# Tuning a minibinder against a truncated hemoglobin

The surface this binder covers is mostly helical, with aromatic and aliphatic side chains set among charged residues and loops. It belongs to a group 1 truncated hemoglobin from Rhodospirillales.

Target sequence: MAQTLFHRVGGFAAVSGIVMDFYDRILDSEKAGDFFDGVDVDKMIDHQTRFISSMMGGPSAHTDEQLRRSHANLKIDGGSFDEMIDILCATLKDHNLDSEDIAIVRREYESRRSLIVVDLG

Starting binder, 80 residues: MTLEEFKEAMEELKDDVYEVLEEKAEAEDEEDEEEIEEKKHSNFYSLMSLFFSMIMNLSKDDKKELKDIFVETMNLILSI

In silico complex, binder last:
Amino acid sequence: MAQTLFHRVGGFAAVSGIVMDFYDRILDSEKAGDFFDGVDVDKMIDHQTRFISSMMGGPSAHTDEQLRRSHANLKIDGGSFDEMIDILCATLKDHNLDSEDIAIVRREYESRRSLIVVDLG
Amino acid sequence: MTLEEFKEAMEELKDDVYEVLEEKAEAEDEEDEEEIEEKKHSNFYSLMSLFFSMIMNLSKDDKKELKDIFVETMNLILSI
Repeated sequence: MAQTLFHRVGGFAAVSGIVMDFYDRILDSEKAGDFFDGVDVDKMIDHQTRFISSMMGGPSAHTDEQLRRSHANLKIDGGSFDEMIDILCATLKDHNLDSEDIAIVRREYESRRSLIVVDLG
Repeated sequence: MTLEEFKEAMEELKDDVYEVLEEKAEAEDEEDEEEIEEKKHSNFYSLMSLFFSMIMNLSKDDKKELKDIFVETMNLILSI
């Protein structure tokens, strides 16, 4: 039986490295400024690592129903969703995931678009 | 979104997080704790999605007005 992407990349430790790099790219942006000053970054990285790991076939803790309930009133635009995905995929590429493996993660993120993005038109 | 709309969205999210904290205080078994953890992840994902929208759509000055509530809300979520 083939291993999941999660196991192939090296489990939680490898995913944590990817997540740290992902946030480094976000924070290097002039747009982000100092928004994370005062945030418990270690806990933040830990939470994001678990979320990304589940998208790679690792231990899952989420249901789409809970995501739908949480985002019902946020009016998140599609462009912002696209930017988040694009940064994550660029990070994965630089961590030596091939295009097929990146597509796995992108499909998992994209499957959640309708739960998050509100179409105002 | 306008600055005012982001403030409203952030306040709604913070209210949801306080509700989850109340539920956590009443949690009695493993099923309750799993539901709380799922809500924690959902709230975290919502805040990060909102963060991306804020950095793409708001001026530098408007973003400064949201920083304190963002940091407060994120740390509140992480405390769940």

All structures and binding effects described here are computed, not measured. Each round mutates the template, the best binder so far, and is judged against it.

## Round 1: H41E + V71K + L78Q

Problem: In binder helix 2, H41 hydrogen-bonds to target H47 and H62. In helix 3, V71 touches target G38 and V39, and L78 touches target D40, K43 and M44. Do these mutations tend to improve or spoil predicted binding?

Solution: They spoil it badly, and the template stays. No reliable bound arrangement emerges. Making two hydrophobic contacts polar may be costly, but no mutation can be singled out.

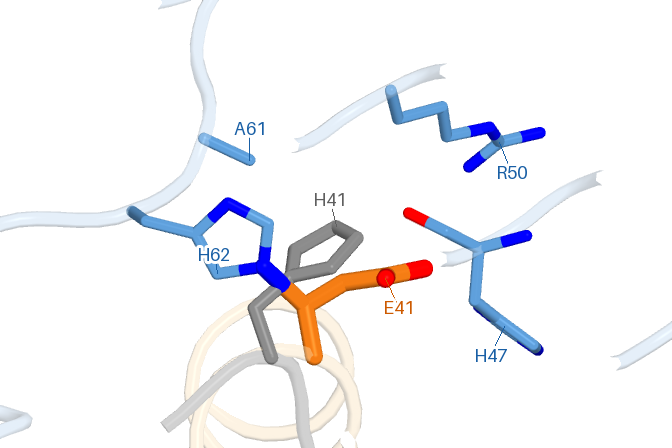
H41E near target H47, R50 and H62, with the old side chain gray, the new one orange and target residues blue. Dashes in these pictures mark polar contacts in a single prediction; some don't hold up in repeat predictions, and the text doesn't count them.

## Round 2: F44W + F52L + I55K

Problem: In helix 2, F44 lies against target M44, H47 and Q48, F52 against target I26, S80, E83, M84 and I87, and I55 against target K31. Is this a gain-of-affinity combination?

Solution: No, predicted affinity falls, so it is discarded. W44 hydrogen-bonds to target Y23 and K55 to the target I26 backbone, but L52 keeps only target S80 and M84. Leucine probably underfills the ring's space.

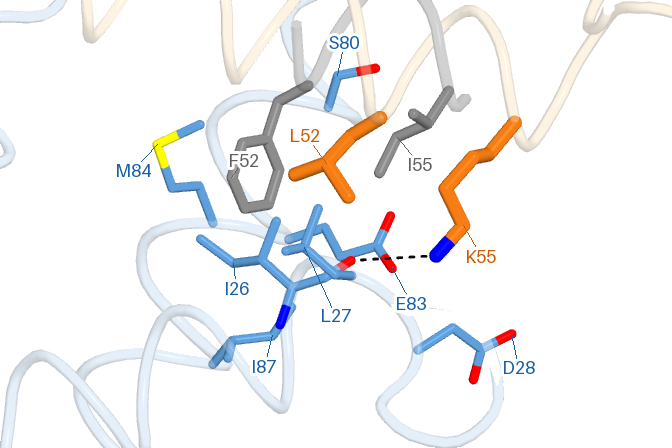
F52L and I55K beside target I26, S80, M84 and I87.

## Round 3: E37L + K39Q + K40R

Problem: In helix 2, E37 forms a salt bridge with target R50, K39 has no lasting partner, and K40 touches target H47. In which direction, if any, does predicted binding move?

Solution: There is no clear change, and the template stays. The salt bridge disappears, Q39 hydrogen-bonds to target R68, and R40 still meets target H47. These exchanges may cancel or simply matter little.

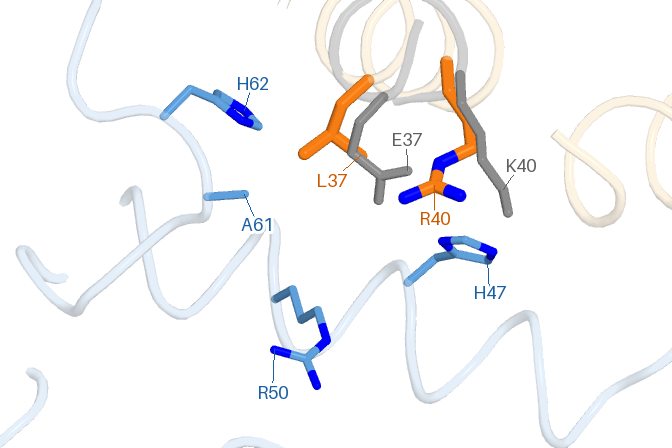
K40R and E37L near target H47, R50 and H62.

## Round 4: E5Y + K67Y

Problem: E5 in helix 1 makes no lasting target contact. K67 in helix 3 forms salt bridges with target D34 and D37 and hydrogen-bonds to the D34 backbone. Do the tyrosines help or harm modelled binding?

Solution: They help, and this becomes the template. Y5 rests on target K75 and hydrogen-bonds to its backbone. Y67 keeps the backbone bond while covering target G33, D34 and F35. Added ring contact plausibly outweighs the lost salt bridges, though either tyrosine could be responsible.

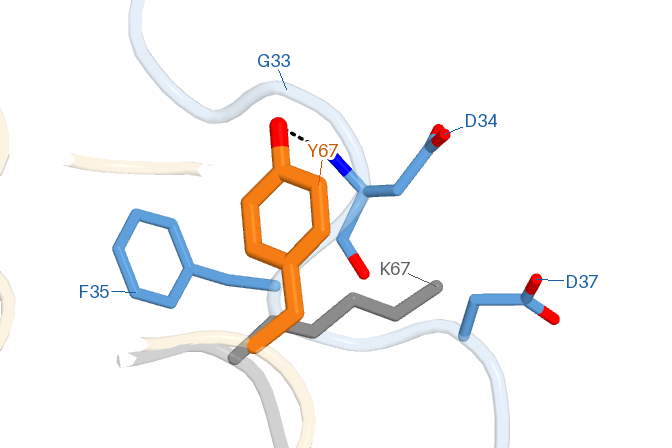
K67Y beside target G33, D34, F35 and D37.

## Round 5: Y45F + K63R

Problem: Y45 in helix 2 contacts target L67, Y109 and I116. K63 in helix 3 touches target F35 and hydrogen-bonds to the target K31 backbone. Does this pair raise affinity?

Solution: No, predicted affinity is about unchanged, and the pair is set aside. F45 additionally reaches target F51, F81, M84 and R112, while R63 preserves the lysine's contacts. The longer contact list brings no evident benefit.

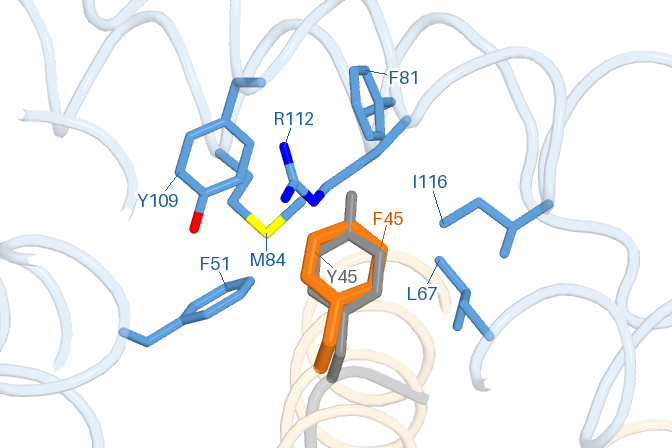
Y45F among target F51, F81, M84, Y109 and I116.

## Round 6: Y45F + S49A + M56N + K63R

Problem: The same pair returns with two more helix 2 mutations. S49 touches target I76, and M56 touches target S80 and E83. Which way does computed binding go?

Solution: Upward, and all four are kept. A49 contacts target M84, and N56 hydrogen-bonds to target K31, S80 and E83. Since Y45F + K63R alone is neutral, the gain likely requires S49A, M56N or both. Alanine suits a greasy neighbor, and an amide suits polar ones.

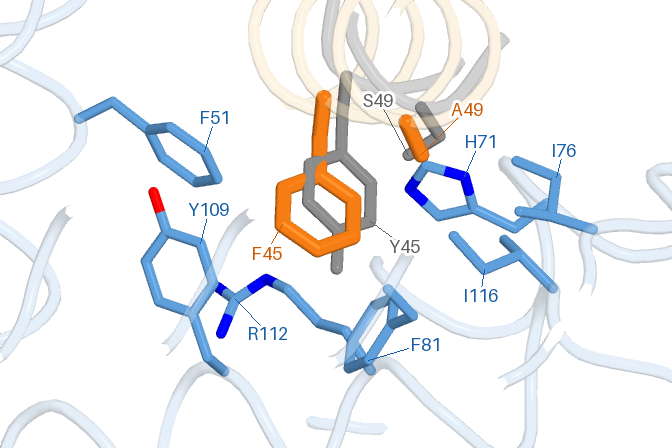
Y45F and S49A near target F51, I76, F81 and Y109.

## Round 7: K40Y + I55D + Y67W

Problem: Binder K40 touches target H47, close to the like-charged target R50. I55 contacts target K31 and F35, and Y67 covers target G33 to F35. Is predicted binding improved or spoiled?

Solution: It is severely spoiled, so the template stands. Y40 retains target H47, W67 shifts toward target D37, and D55 has no lasting contact. Replacing a hydrophobic neighbor of target F35 with a charge is one plausible cause.

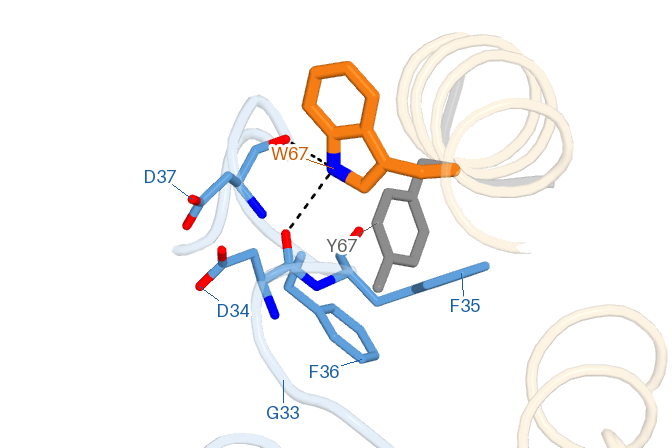
Y67W beside target D34, F35 and D37.

## Round 8: E38K + N56M + Y67K

Problem: E38 in helix 2 hydrogen-bonds to target H62, N56 bonds to target K31, S80 and E83, and Y67 covers target G33 to F35. Is affinity gained?

Solution: No, predicted affinity drops sharply, and none is kept. K38 only grazes target E65 and L67, M56 makes no hydrogen bonds, and K67 regains its salt bridge to target D34 but loses G33. Undoing parts of two earlier gains probably contributes.

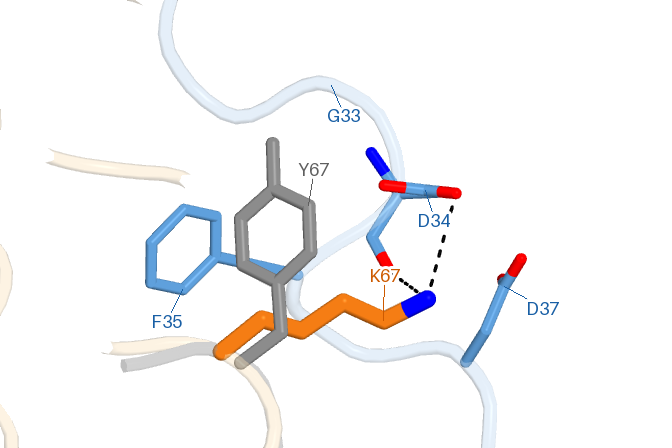
Y67K beside target G33, D34 and F35.

## Round 9: Y18E + H41D

Problem: Y18 in helix 1 has no lasting target partner. H41 hydrogen-bonds to target H47 and touches target R50, F51 and H62. What is the direction of any predicted change?

Solution: There is essentially none, and the template stays. E18 also lacks a partner, while D41 hydrogen-bonds to target H47 and H62 and touches target F51. Aspartate apparently substitutes adequately as a partner for histidines.

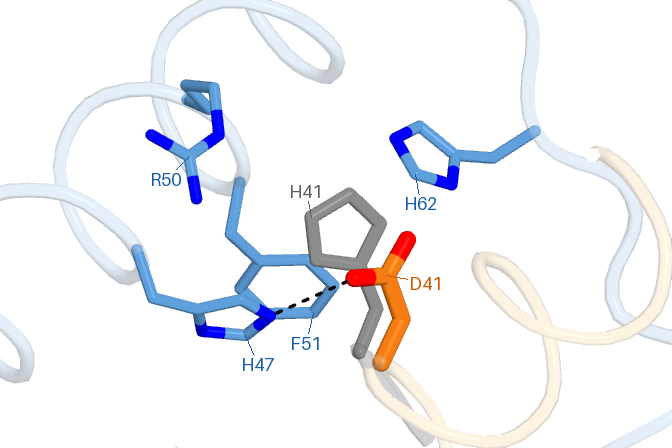
H41D among target H47, R50, F51 and H62.

## Round 10: Y5H + K40Y + S42P

Problem: Binder Y5 holds target K75, K40 touches target H47, and S42 in helix 2 hydrogen-bonds to target S70 and, through backbone, to H71. Do these mutations tend to help or hurt modelled binding?

Solution: They hurt it greatly and are dropped. The model finds no trustworthy complex. Proline lacks both serine's hydroxyl and a backbone NH, so it may disrupt the helix and its bonds, though K40Y also features in round 7's large loss.

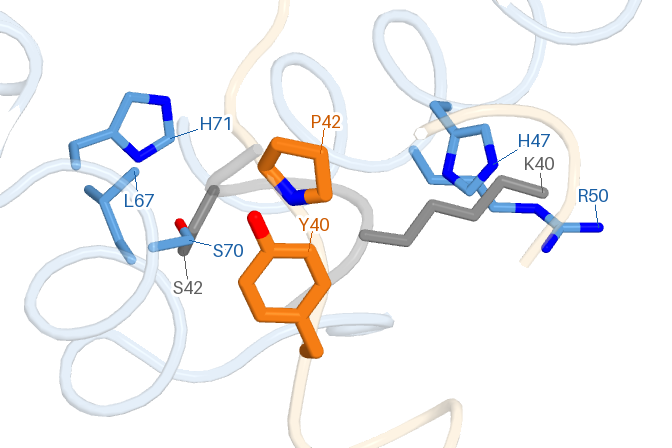
S42P and K40Y near target H47, R50, S70 and H71.

## Round 11: F52Q + Y67S

Problem: Binder F52 sits among target I26, S80, E83, M84 and I87, and Y67 covers target G33 to F35. Does this pair increase affinity?

Solution: No, it reduces predicted affinity, and the template remains. Q52 hydrogen-bonds to target E83 but loses I26 and I87. S67 loses target G33 and the bond to the D34 backbone. One new hydrogen bond seemingly cannot repay the removal of both rings.

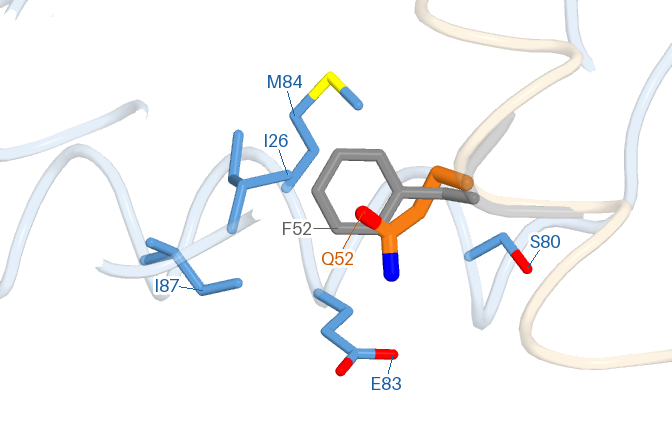
F52Q among target I26, E83, M84 and I87.

## Round 12: L50Y + V71L

Problem: L50 in helix 2 contacts target L74 and I76, and V71 contacts target G38 and V39. Does predicted binding move up, down or neither?

Solution: Down, so neither is kept. L71 has the same partners as valine, but Y50 loses target I76. Helix 1 gains contacts with target A72 and L74 while binder Y5 leaves target K75, suggesting that extra bulk displaces it.

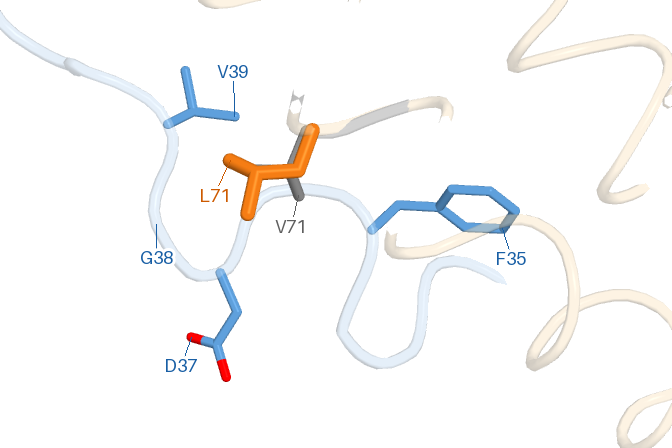
V71L beside target G38 and V39.

## Round 13: F44M + S53G + I55T + L66E

Problem: Binder F44 contacts target M44, H47 and Q48, and S53 in helix 2 hydrogen-bonds to target D77. I55 and helix 3's L66 both touch target F35, and I55 also meets target K31. Is computed binding improved or spoiled?

Solution: It is heavily spoiled, and the template holds. Binder M44 misses target M44, G53 loses the hydrogen bond, and neither T55 nor E66 holds target F35. These losses probably add up, and glycine may also loosen the helix.

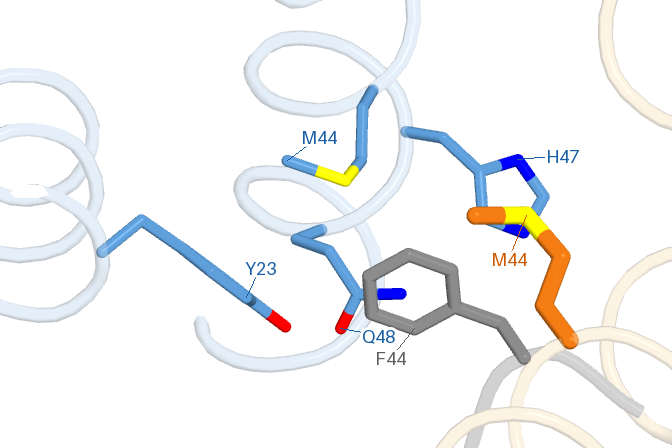
F44M near target Y23, M44, H47 and Q48.

## Round 14: Y18E + H41D + N43L

Problem: Binder Y18 and helix 2's N43 have no lasting target contacts, while H41 bonds to target H47 and touches target R50, F51 and H62. Is this a gain-of-affinity combination?

Solution: Yes, predicted affinity improves, and all three enter the template. E18 stays unpartnered, D41 keeps target H47 and F51, and L43 settles against target H71. Round 9 shows the other two are neutral together, so N43L makes the difference in this background, probably by covering the histidine ring with a nonpolar side chain.

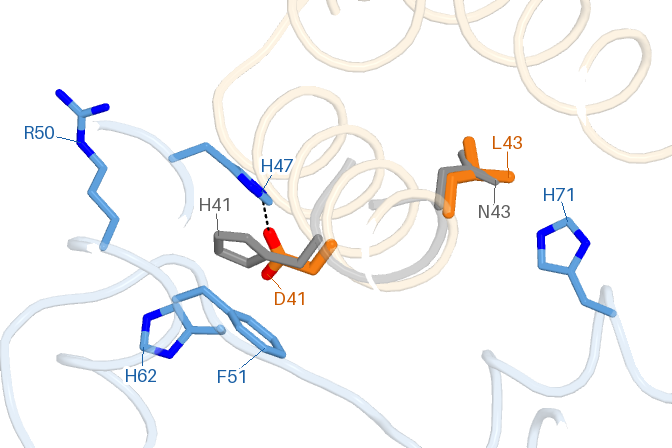
H41D and N43L near target H47, F51, H62 and H71.

## Round 15: F45D + M74V

Problem: Binder F45 nestles among target F51, F81, M84, Y109, R112 and I116. M74 in helix 3 touches target V39. In which direction does modelled binding shift, if at all?

Solution: Downward, and the template is retained. V74 still meets target V39. D45 forms a salt bridge with target R112 but loses F81, M84 and Y109. A carboxylate is likely a poor exchange for a ring in this largely hydrophobic pocket.

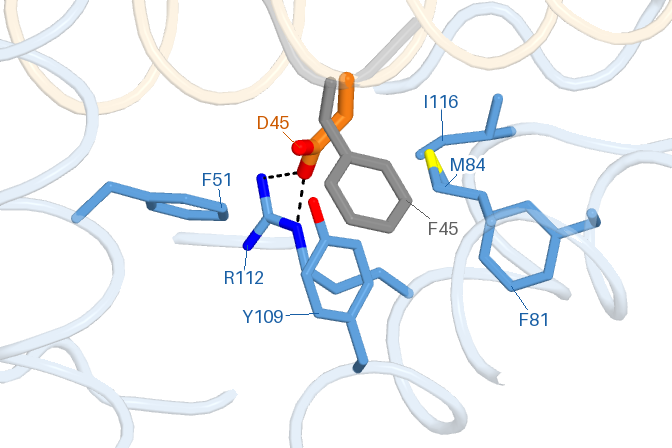
F45D among target F51, F81, M84, Y109 and R112.

## Round 16: F52Y + F70M

Problem: Binder F52 lies among target I26, S80, E83, M84 and I87, and F70 in helix 3 contacts target F35 and F36. Do these mutations tend to improve or spoil predicted binding?

Solution: They spoil it markedly and are discarded. Y52 keeps those neighbors and hydrogen-bonds to target E83, while M70 loses target F36. A confined hydroxyl or the missing ring could hurt, but the contacts do not explain so large a drop.

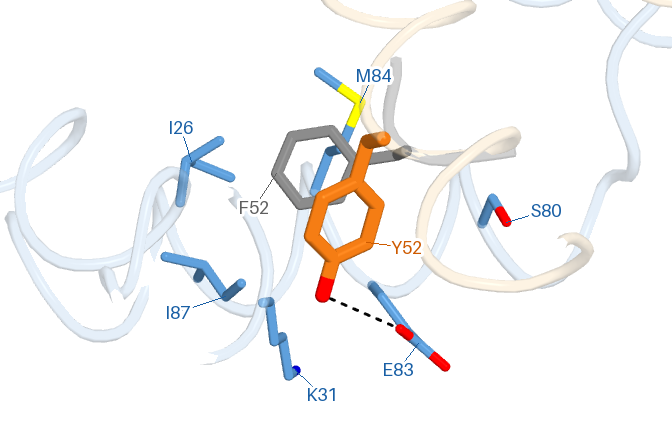
F52Y among target I26, E83, M84 and I87.

## What this target wants

The best design comes from round 14 and carries E5Y + Y18E + H41D + N43L + Y45F + S49A + M56N + K63R + K67Y. It is predicted to bind far better than the start, with a confidently modelled interface.

Final binder: MTLEYFKEAMEELKDDVEEVLEEKAEAEDEEDEEEIEEKKDSLFFSLMALFFSMINNLSKDDRKELYDIFVETMNLILSI

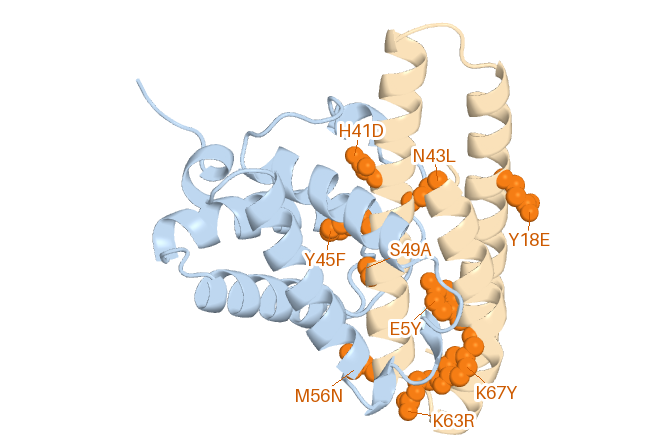
The whole final complex, with the target pale blue, the binder pale orange and side chains changed from the start as orange spheres.

The predictions favor an aromatic center on binder helix 2: F44 against target M44 and H47, a ring at 45 in the pocket lined by target F81 and Y109, and F52 against target I26 and I87. Binder F51, never varied, joins I55, L66, Y67 and F70 around target F35.

Around this center, they favor leucine at 43 against target H71, tyrosines at 5 and 67, alanine at 49, and hydrogen-bonding side chains at 41, 53 and 56. Most of these preferences rest on grouped mutations.

The predictions weigh against charged or polar replacements for hydrophobic contacts, proline or glycine in helix 2, and extra bulk at 50. Leucine, glutamine and tyrosine at 52 each appear only in designs predicted to bind worse, and a new salt bridge or hydrogen bond is no guarantee of a gain.